# A two-helix minibinder against a MarR family regulator

A lone methionine sits among the arginines and glutamines of a mostly helical site on this target, a MarR family transcriptional regulator from Actinomycetota. The starting binder was a 63-residue, two-helix miniprotein.

Target sequence: MTDTRWLTDEQQRAWRRFAAVMMQLPSALDTQLQQDAHITHFGYWVLAMLSERPGRSARMSELAALANGSQSRLSHLVARLEERGWVRRERTPDDGRGYVAVLTDEGYTKVVETAPGHVDKVRSLVFDALTPEQVVQLADISATILARLSPTPTPTLPASPHPDQGPCRRSRANGRGFEIKARPFALDRQQGP

Starting binder: SKEEKRLADAIMSILMYIQLKLQEAVDDVVDGDDDSEASKLLKKIYKIYKKKFKELQNEWVNL

The two are predicted to dock like this:
Amino acid sequence: MTDTRWLTDEQQRAWRRFAAVMMQLPSALDTQLQQDAHITHFGYWVLAMLSERPGRSARMSELAALANGSQSRLSHLVARLEERGWVRRERTPDDGRGYVAVLTDEGYTKVVETAPGHVDKVRSLVFDALTPEQVVQLADISATILARLSPTPTPTLPASPHPDQGPCRRSRANGRGFEIKARPFALDRQQGP
Amino acid sequence: SKEEKRLADAIMSILMYIQLKLQEAVDDVVDGDDDSEASKLLKKIYKIYKKKFKELQNEWVNL
């Protein structure tokens, strides 16, 4: 029987902390966004992502790859955002069956109004606790891991890679075919006023 | 013991999965601005779950 290559005690300690951050940070950001802006973290992330793209738009397939690879979950979210007037869906000229999600003026306003409070929360939870050296290390560590997660774009993803790992799967959402920020959009940007 | 720590890690993985599924359900309710009684209960359940699971995670990271 082959023995499992278990993590070392040091690796296990690092893994538990990293896993806890992957669960707690999105949860805390979601709480902030729901309290302050009545939108979920996933919803805001989609609006923010669209706001940075040319034409404030993206194909639904591109959004699914960038978000978490689950087209079903993304379709439900976009339908909700459309009901709120923040996004509209348009058929593509090429396919007729594909859709492009387009950020409306109201959706753009929503991003601009929400971004300052969200940036403040991210700064408070993460960057205020870190030294400048740790910020550089976080960027390097994150880039190294992302390279292992997305070394080659998958030509066609299954309907979803695994929707229950959405937040901790951001690197797959950053497929090489898209210009998506590895960092939260509104945190470092001049997209607002 | 190492076996107890492995069991704890397995249980925490299941609880993380449950939280992700609850988040998906809540996303639909919040982003759709749904005020039904069932939606209000779901939001309440999830708020309690997140708080209790965060407490468990904070203990777990020190095992």

All structures and binding effects described here were computed, and none were measured. Substitutions always refer to the binder. Each mutant was built on, and compared with, the baseline, meaning the best design up to that point.

## 1. K50L

K50L made no real difference to predicted binding, and the baseline was kept. The lysine, on helix 2, only grazed the target's S27 and T31, and leucine did the same. In this setting there seemed to be little interaction to lose.

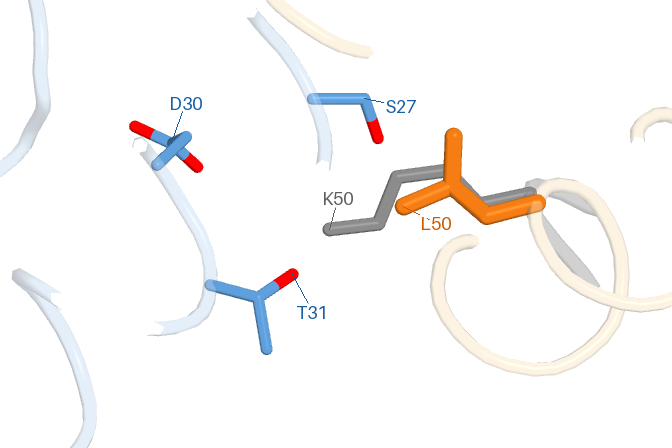
K50L near target S27, D30 and T31, with the old side chain in gray, the new one in orange and target residues in blue. These views use one predicted model apiece and draw its polar contacts as dashes; the text goes by what most predictions agree on, which may be fewer bonds.

## 2. M16L+L20P+D28S

M16L+L20P+D28S came out behind in the prediction and was dropped. All three sites lay on helix 1, where M16 had rested against target M23, L20 had no stable partner and D28 brushed target H76 and R80. The mutant could not be placed reliably on the target. Proline breaks helical hydrogen bonding, making L20P a plausible cause, but it was not tested alone.

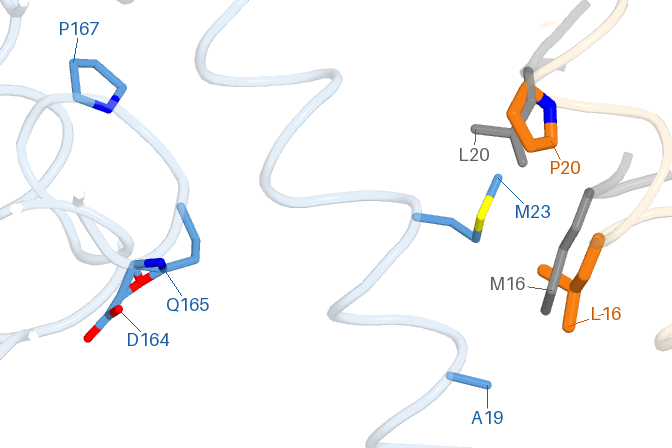
M16L and L20P with target A19, M23, D164, Q165 and P167.

## 3. D31Q

D31Q left predicted stability about level and was not adopted. At the end of helix 1, the aspartate had hydrogen-bonded to both the side chain and backbone of target T40, and through its own backbone to target R84. The longer glutamine still bonded to T40 and lay against target L77 and R80, but lost the backbone-mediated bonds. Binder M16 gained contact with target A19.

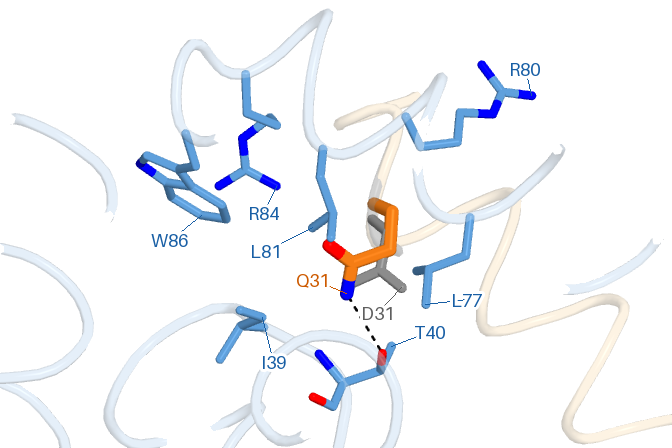
D31Q among target I39, T40, L77, R80 and R84.

## 4. D31N

D31N was predicted to stabilize the complex and became the baseline. Asparagine kept the aspartate's hydrogen bonds to target T40 and R84, while its packing shifted from target R80 to L81. Nearby, binder D27 gained a hydrogen bond to T40 and contact with target F42, and binder D28 formed a salt bridge with R80. A neutral group of similar shape may have suited the neighbouring leucines while leaving R80 available to D28.

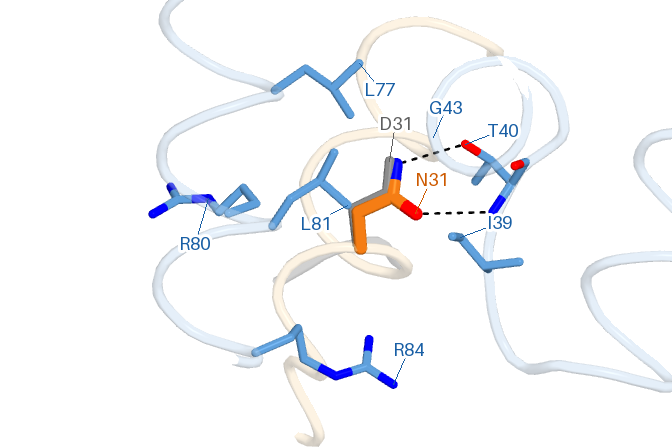
D31N with target T40, L77, R80, L81 and R84.

## 5. N31M

With N31M, the prediction stayed about the same, so asparagine remained. Methionine gave up the hydrogen bonds at this position and leaned on target I39, T40 and R80, while binder D27 lost its bond to T40 and its contact with F42. Nonpolar packing may have compensated. Since methionine matched asparagine, whereas glutamine had only matched aspartate, neither hydrogen bonding nor loss of charge alone explained the series.

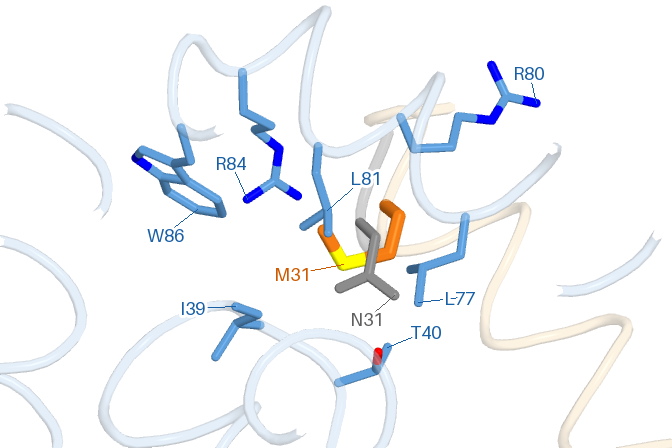
N31M among target I39, T40, L77, R80 and R84.

## 6. F53L

F53L came out ahead in the prediction and was carried forward. The phenylalanine on helix 2 had lain against target M23, whereas leucine made no consistent target contact in this model. The contacts did not explain the gain, although a smaller hydrophobic side chain might have let the helices settle more comfortably.

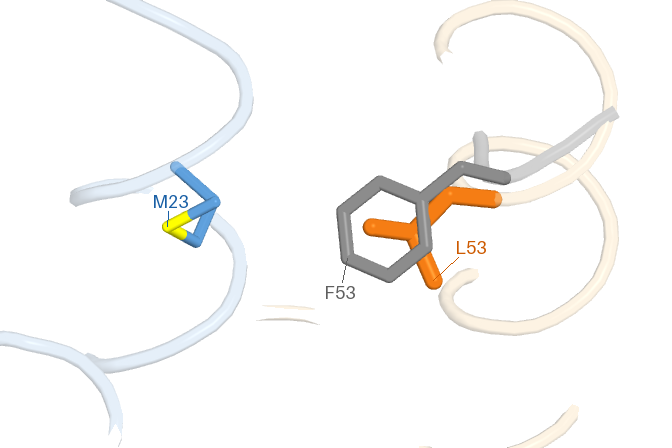
F53L beside target M23.

## 7. K54S+Q57I+L63Y

K54S+Q57I+L63Y had no clear predicted effect and was set aside. On helix 2, serine replaced the lysine's packing against target Q24 with a hydrogen bond. Isoleucine made the opposite trade with Q24 and kept the glutamine's contacts with target A20 and M23. The terminal tyrosine bonded to target R16 through its backbone, and binder K50 engaged target S27 and D30. These added polar contacts brought no net benefit.

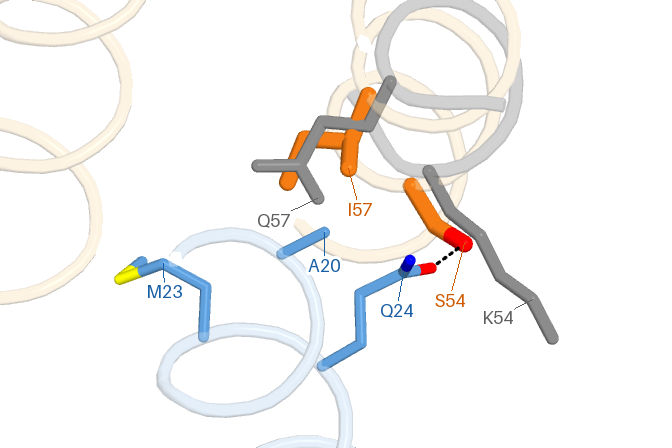
Q57I and K54S facing target A20, M23 and Q24.

## 8. S39A

Predicted binding was essentially unchanged by S39A, which was not kept. Neither serine nor alanine made lasting contact with the target from this helix 2 position. Alanine generally favors helices, but no advantage showed here.

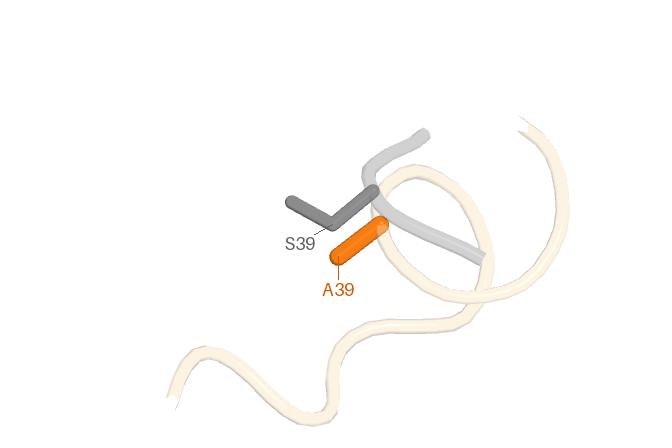
S39A, with no target residue close enough to be drawn.

## 9. Y17M+Q19H+K54R

Y17M+Q19H+K54R was predicted to destabilize the complex, and the baseline stood. Position 17 on helix 1 remained without a regular partner, H19 touched target M23 as the glutamine had, and R54 lay against target Q24 as the lysine had. The differences were elsewhere: binder L20 left M23 and binder Q23 lost its hydrogen bond to target D30, while binder L53 reached M23 and D28 met target H76. Helix 1 may have shifted, but no single substitution could be blamed.

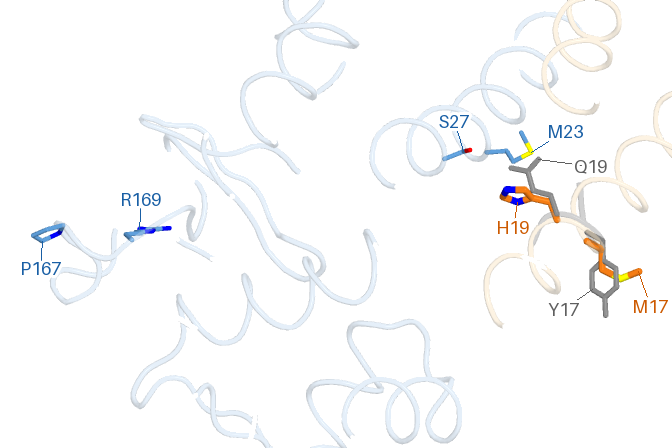
Q19H and Y17M with target M23, S27, P167 and R169.

## 10. D27S

D27S fell far behind in the prediction and was discarded. The aspartate on helix 1 had formed a salt bridge with target R73, hydrogen-bonded to target T40 and touched target F42. Serine, shorter and uncharged, only skimmed T40. Binder E24 also lost contact with R73, and binder V30 lost its backbone bond to target R84. The carboxylate apparently anchored this region, and was worth more than any relief from the like charge of nearby target D30.

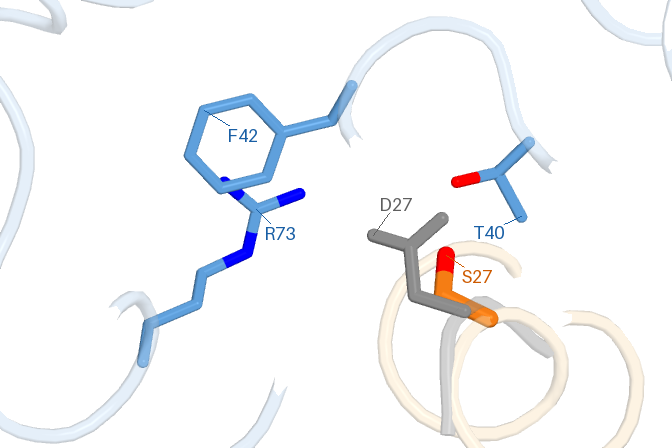
D27S with target T40, F42 and R73.

## 11. N58K

N58K scarcely moved the prediction, leaving the baseline in place. Asparagine, late in helix 2, had hydrogen-bonded to target Q24, and lysine found no persistent partner. That bond seemed dispensable, as polar contacts that compete with water often are.

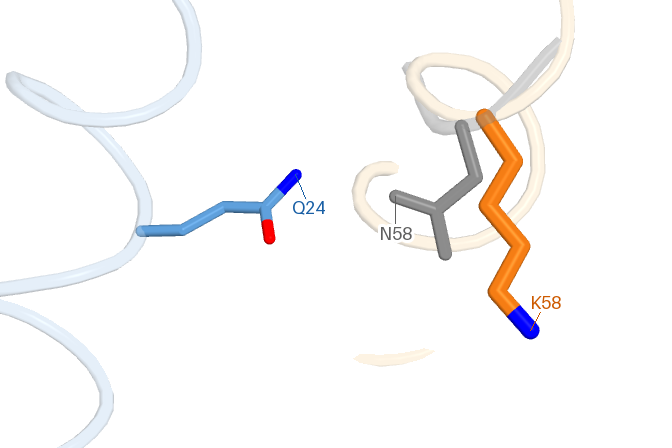
N58K next to target Q24.

## 12. Q19N+N31D+Q57M

Q19N+N31D+Q57M was predicted to destabilize the complex strongly and was not retained. Binder N19 still touched target M23, and M57 kept the contacts with target A20 and M23 but lost the hydrogen bond to target Q24. The restored aspartate at 31 swapped target L81 for R80, and binder D27 lost its bond to target T40, undoing part of what D31N had brought. Binder L20 and V30 also lost hydrophobic contacts. The reversion probably contributed, though the other substitutions could have shared in the loss.

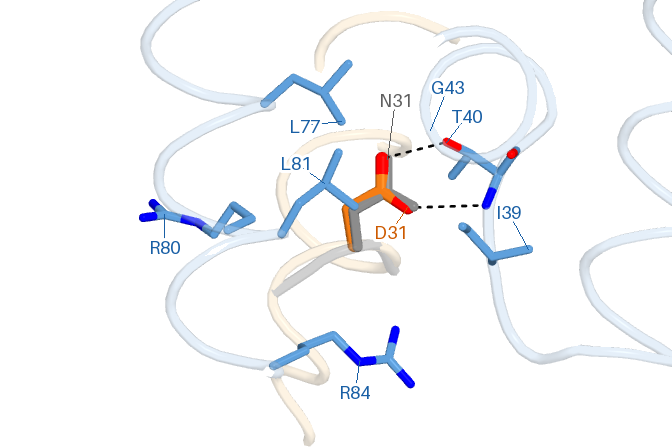
N31D with target T40, L77, R80, L81 and R84.

## 13. Y46L

Y46L came out ahead in the prediction and joined the baseline. The tyrosine on helix 2 had no dependable target contact, and leucine came only lightly against target D30 and Q34. One turn along, binder K50 now lay against target S27, hydrogen-bonded to its backbone and formed a salt bridge with D30. Removing the ring may have helped the lysine settle there, although similar contacts in mutant 7 had come with no net gain.

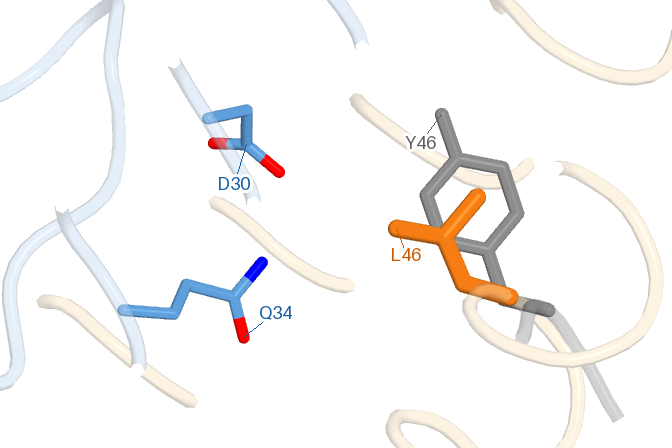
Y46L near target D30 and Q34.

## 14. K5E+L20R+W60I

A large destabilization was predicted for K5E+L20R+W60I, so it was dropped. On helix 1, E5 placed a negative charge near the target's D9, and R20 lost the leucine's contact with target M23. On helix 2, the tryptophan had covered target R16 and A19, while isoleucine hardly reached R16. Binder K50 also lost its hold on target S27 and T31, though binder D33 gained contact with target E83. Charge repulsion and lost packing were both plausible causes, and this mutant could not separate them.

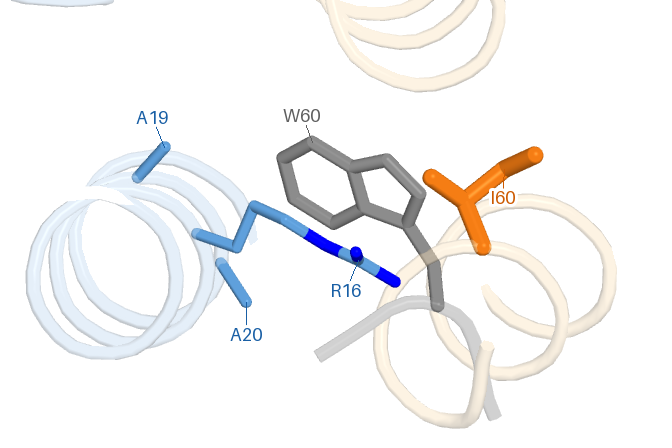
W60I with target R16, A19 and A20.

## 15. L53K

L53K came out far behind in the prediction, and leucine stayed. In the current baseline, the leucine rested against target M23, which lysine only grazed. Binder K50 lost its hydrogen bonds to target T31 and the S27 backbone, bonding to the S27 side chain instead, and binder V61 lost a backbone bond to target R17. A charge was probably costly in this nonpolar spot, where both phenylalanine and leucine had been accommodated.

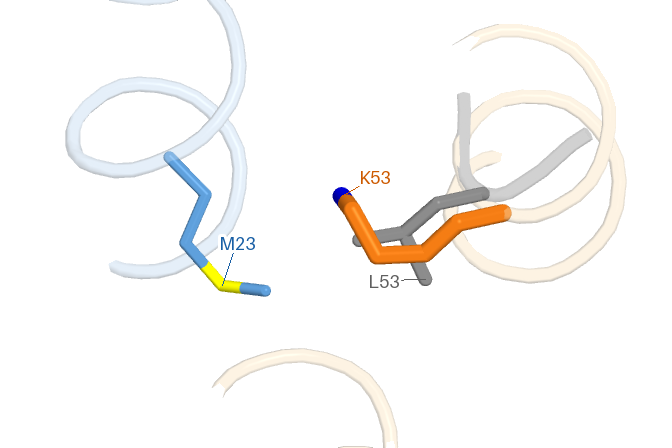
L53K beside target M23.

## 16. A25G+Q57M+N58K

A25G+Q57M+N58K was predicted to stabilize the complex, and all three substitutions entered the baseline. Position 25 on helix 1 had no regular target partner before or after. M57 traded the glutamine's hydrogen bond for packing against target Q24 and still lay across target A20 and M23, while K58 gave up its position's bond to Q24. Elsewhere, binder D28 and D33 gained hydrogen bonds to target H76 and H38, respectively. N58K alone had been neutral and Q57M had appeared in a much poorer mutant, so the gain could be assigned only to the combination.

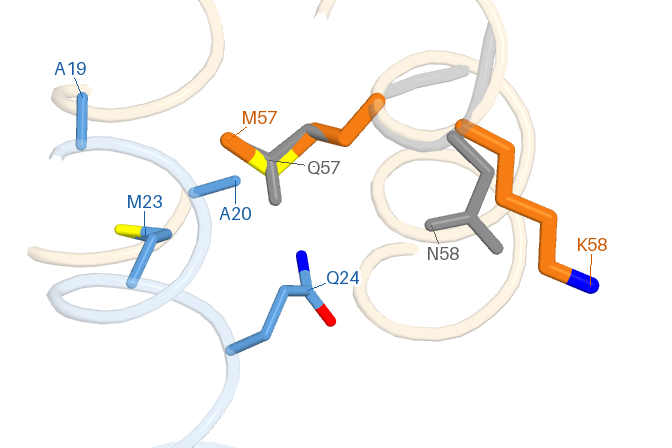
Q57M and N58K facing target A19, A20, M23 and Q24.

## 17. M57F

The prediction put M57F behind, so methionine was kept. Phenylalanine touched the same target residues, A20, M23 and Q24. However, binder K54 lost contact with Q24 and binder D33 lost its bond to target H38, while binder V61 regained a backbone bond to target R17. The bulky, rigid ring may have fitted this helix face less well than the flexible methionine.

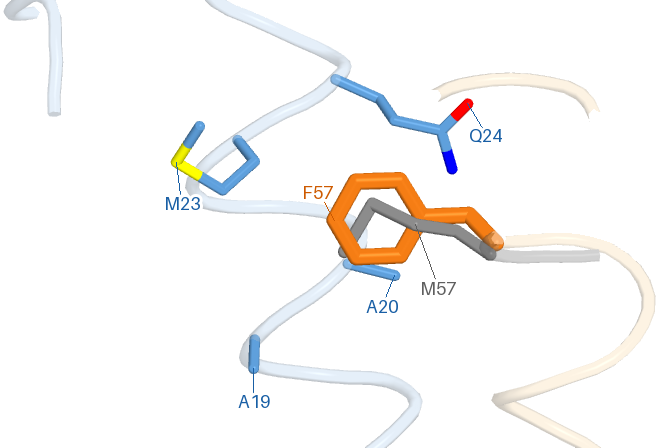
M57F against target A19, A20, M23 and Q24.

## The best design and what the target favors

The best design carried A25G+D31N+Y46L+F53L+Q57M+N58K. It came out far ahead of the start in the prediction, with a confidently modelled interface.

Final binder: SKEEKRLADAIMSILMYIQLKLQEGVDDVVNGDDDSEASKLLKKILKIYKKKLKELMKEWVNL

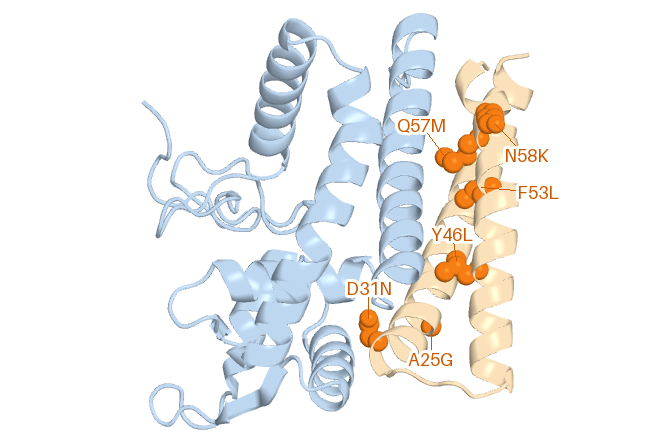
The final complex, with the target in pale blue, the binder in pale orange and side chains that differ from the start as orange spheres.

On helix 1, the predictions favored aspartate at binder position 27, reaching target R73 and T40, with binder E24 and D28 supplying further salt bridges to target R73 and R80. Position 31, between target T40 and the leucines L77 and L81, did best with asparagine or methionine. The nearby arginines did not make an acid the best choice there.

Around the target's lone methionine, M23, the predictions favored moderately sized nonpolar side chains: leucine at binder position 53 and methionine over phenylalanine at 57, alongside binder M16 and L20. Leucine was also preferred to tyrosine at 46. Binder K50 paired with target D30 and binder W60 covered target R16 and A19, although neither was shown individually to be essential. Positions 39 and 58 tolerated the substitutions tried.

The clearest things to avoid, by these predictions, were serine at 27 and lysine at 53, followed by aromatic rings at 46, 53 and 57. Proline or arginine at 20, glutamate at 5 and isoleucine at 60 were also suspect, but only as parts of unfavorable combinations.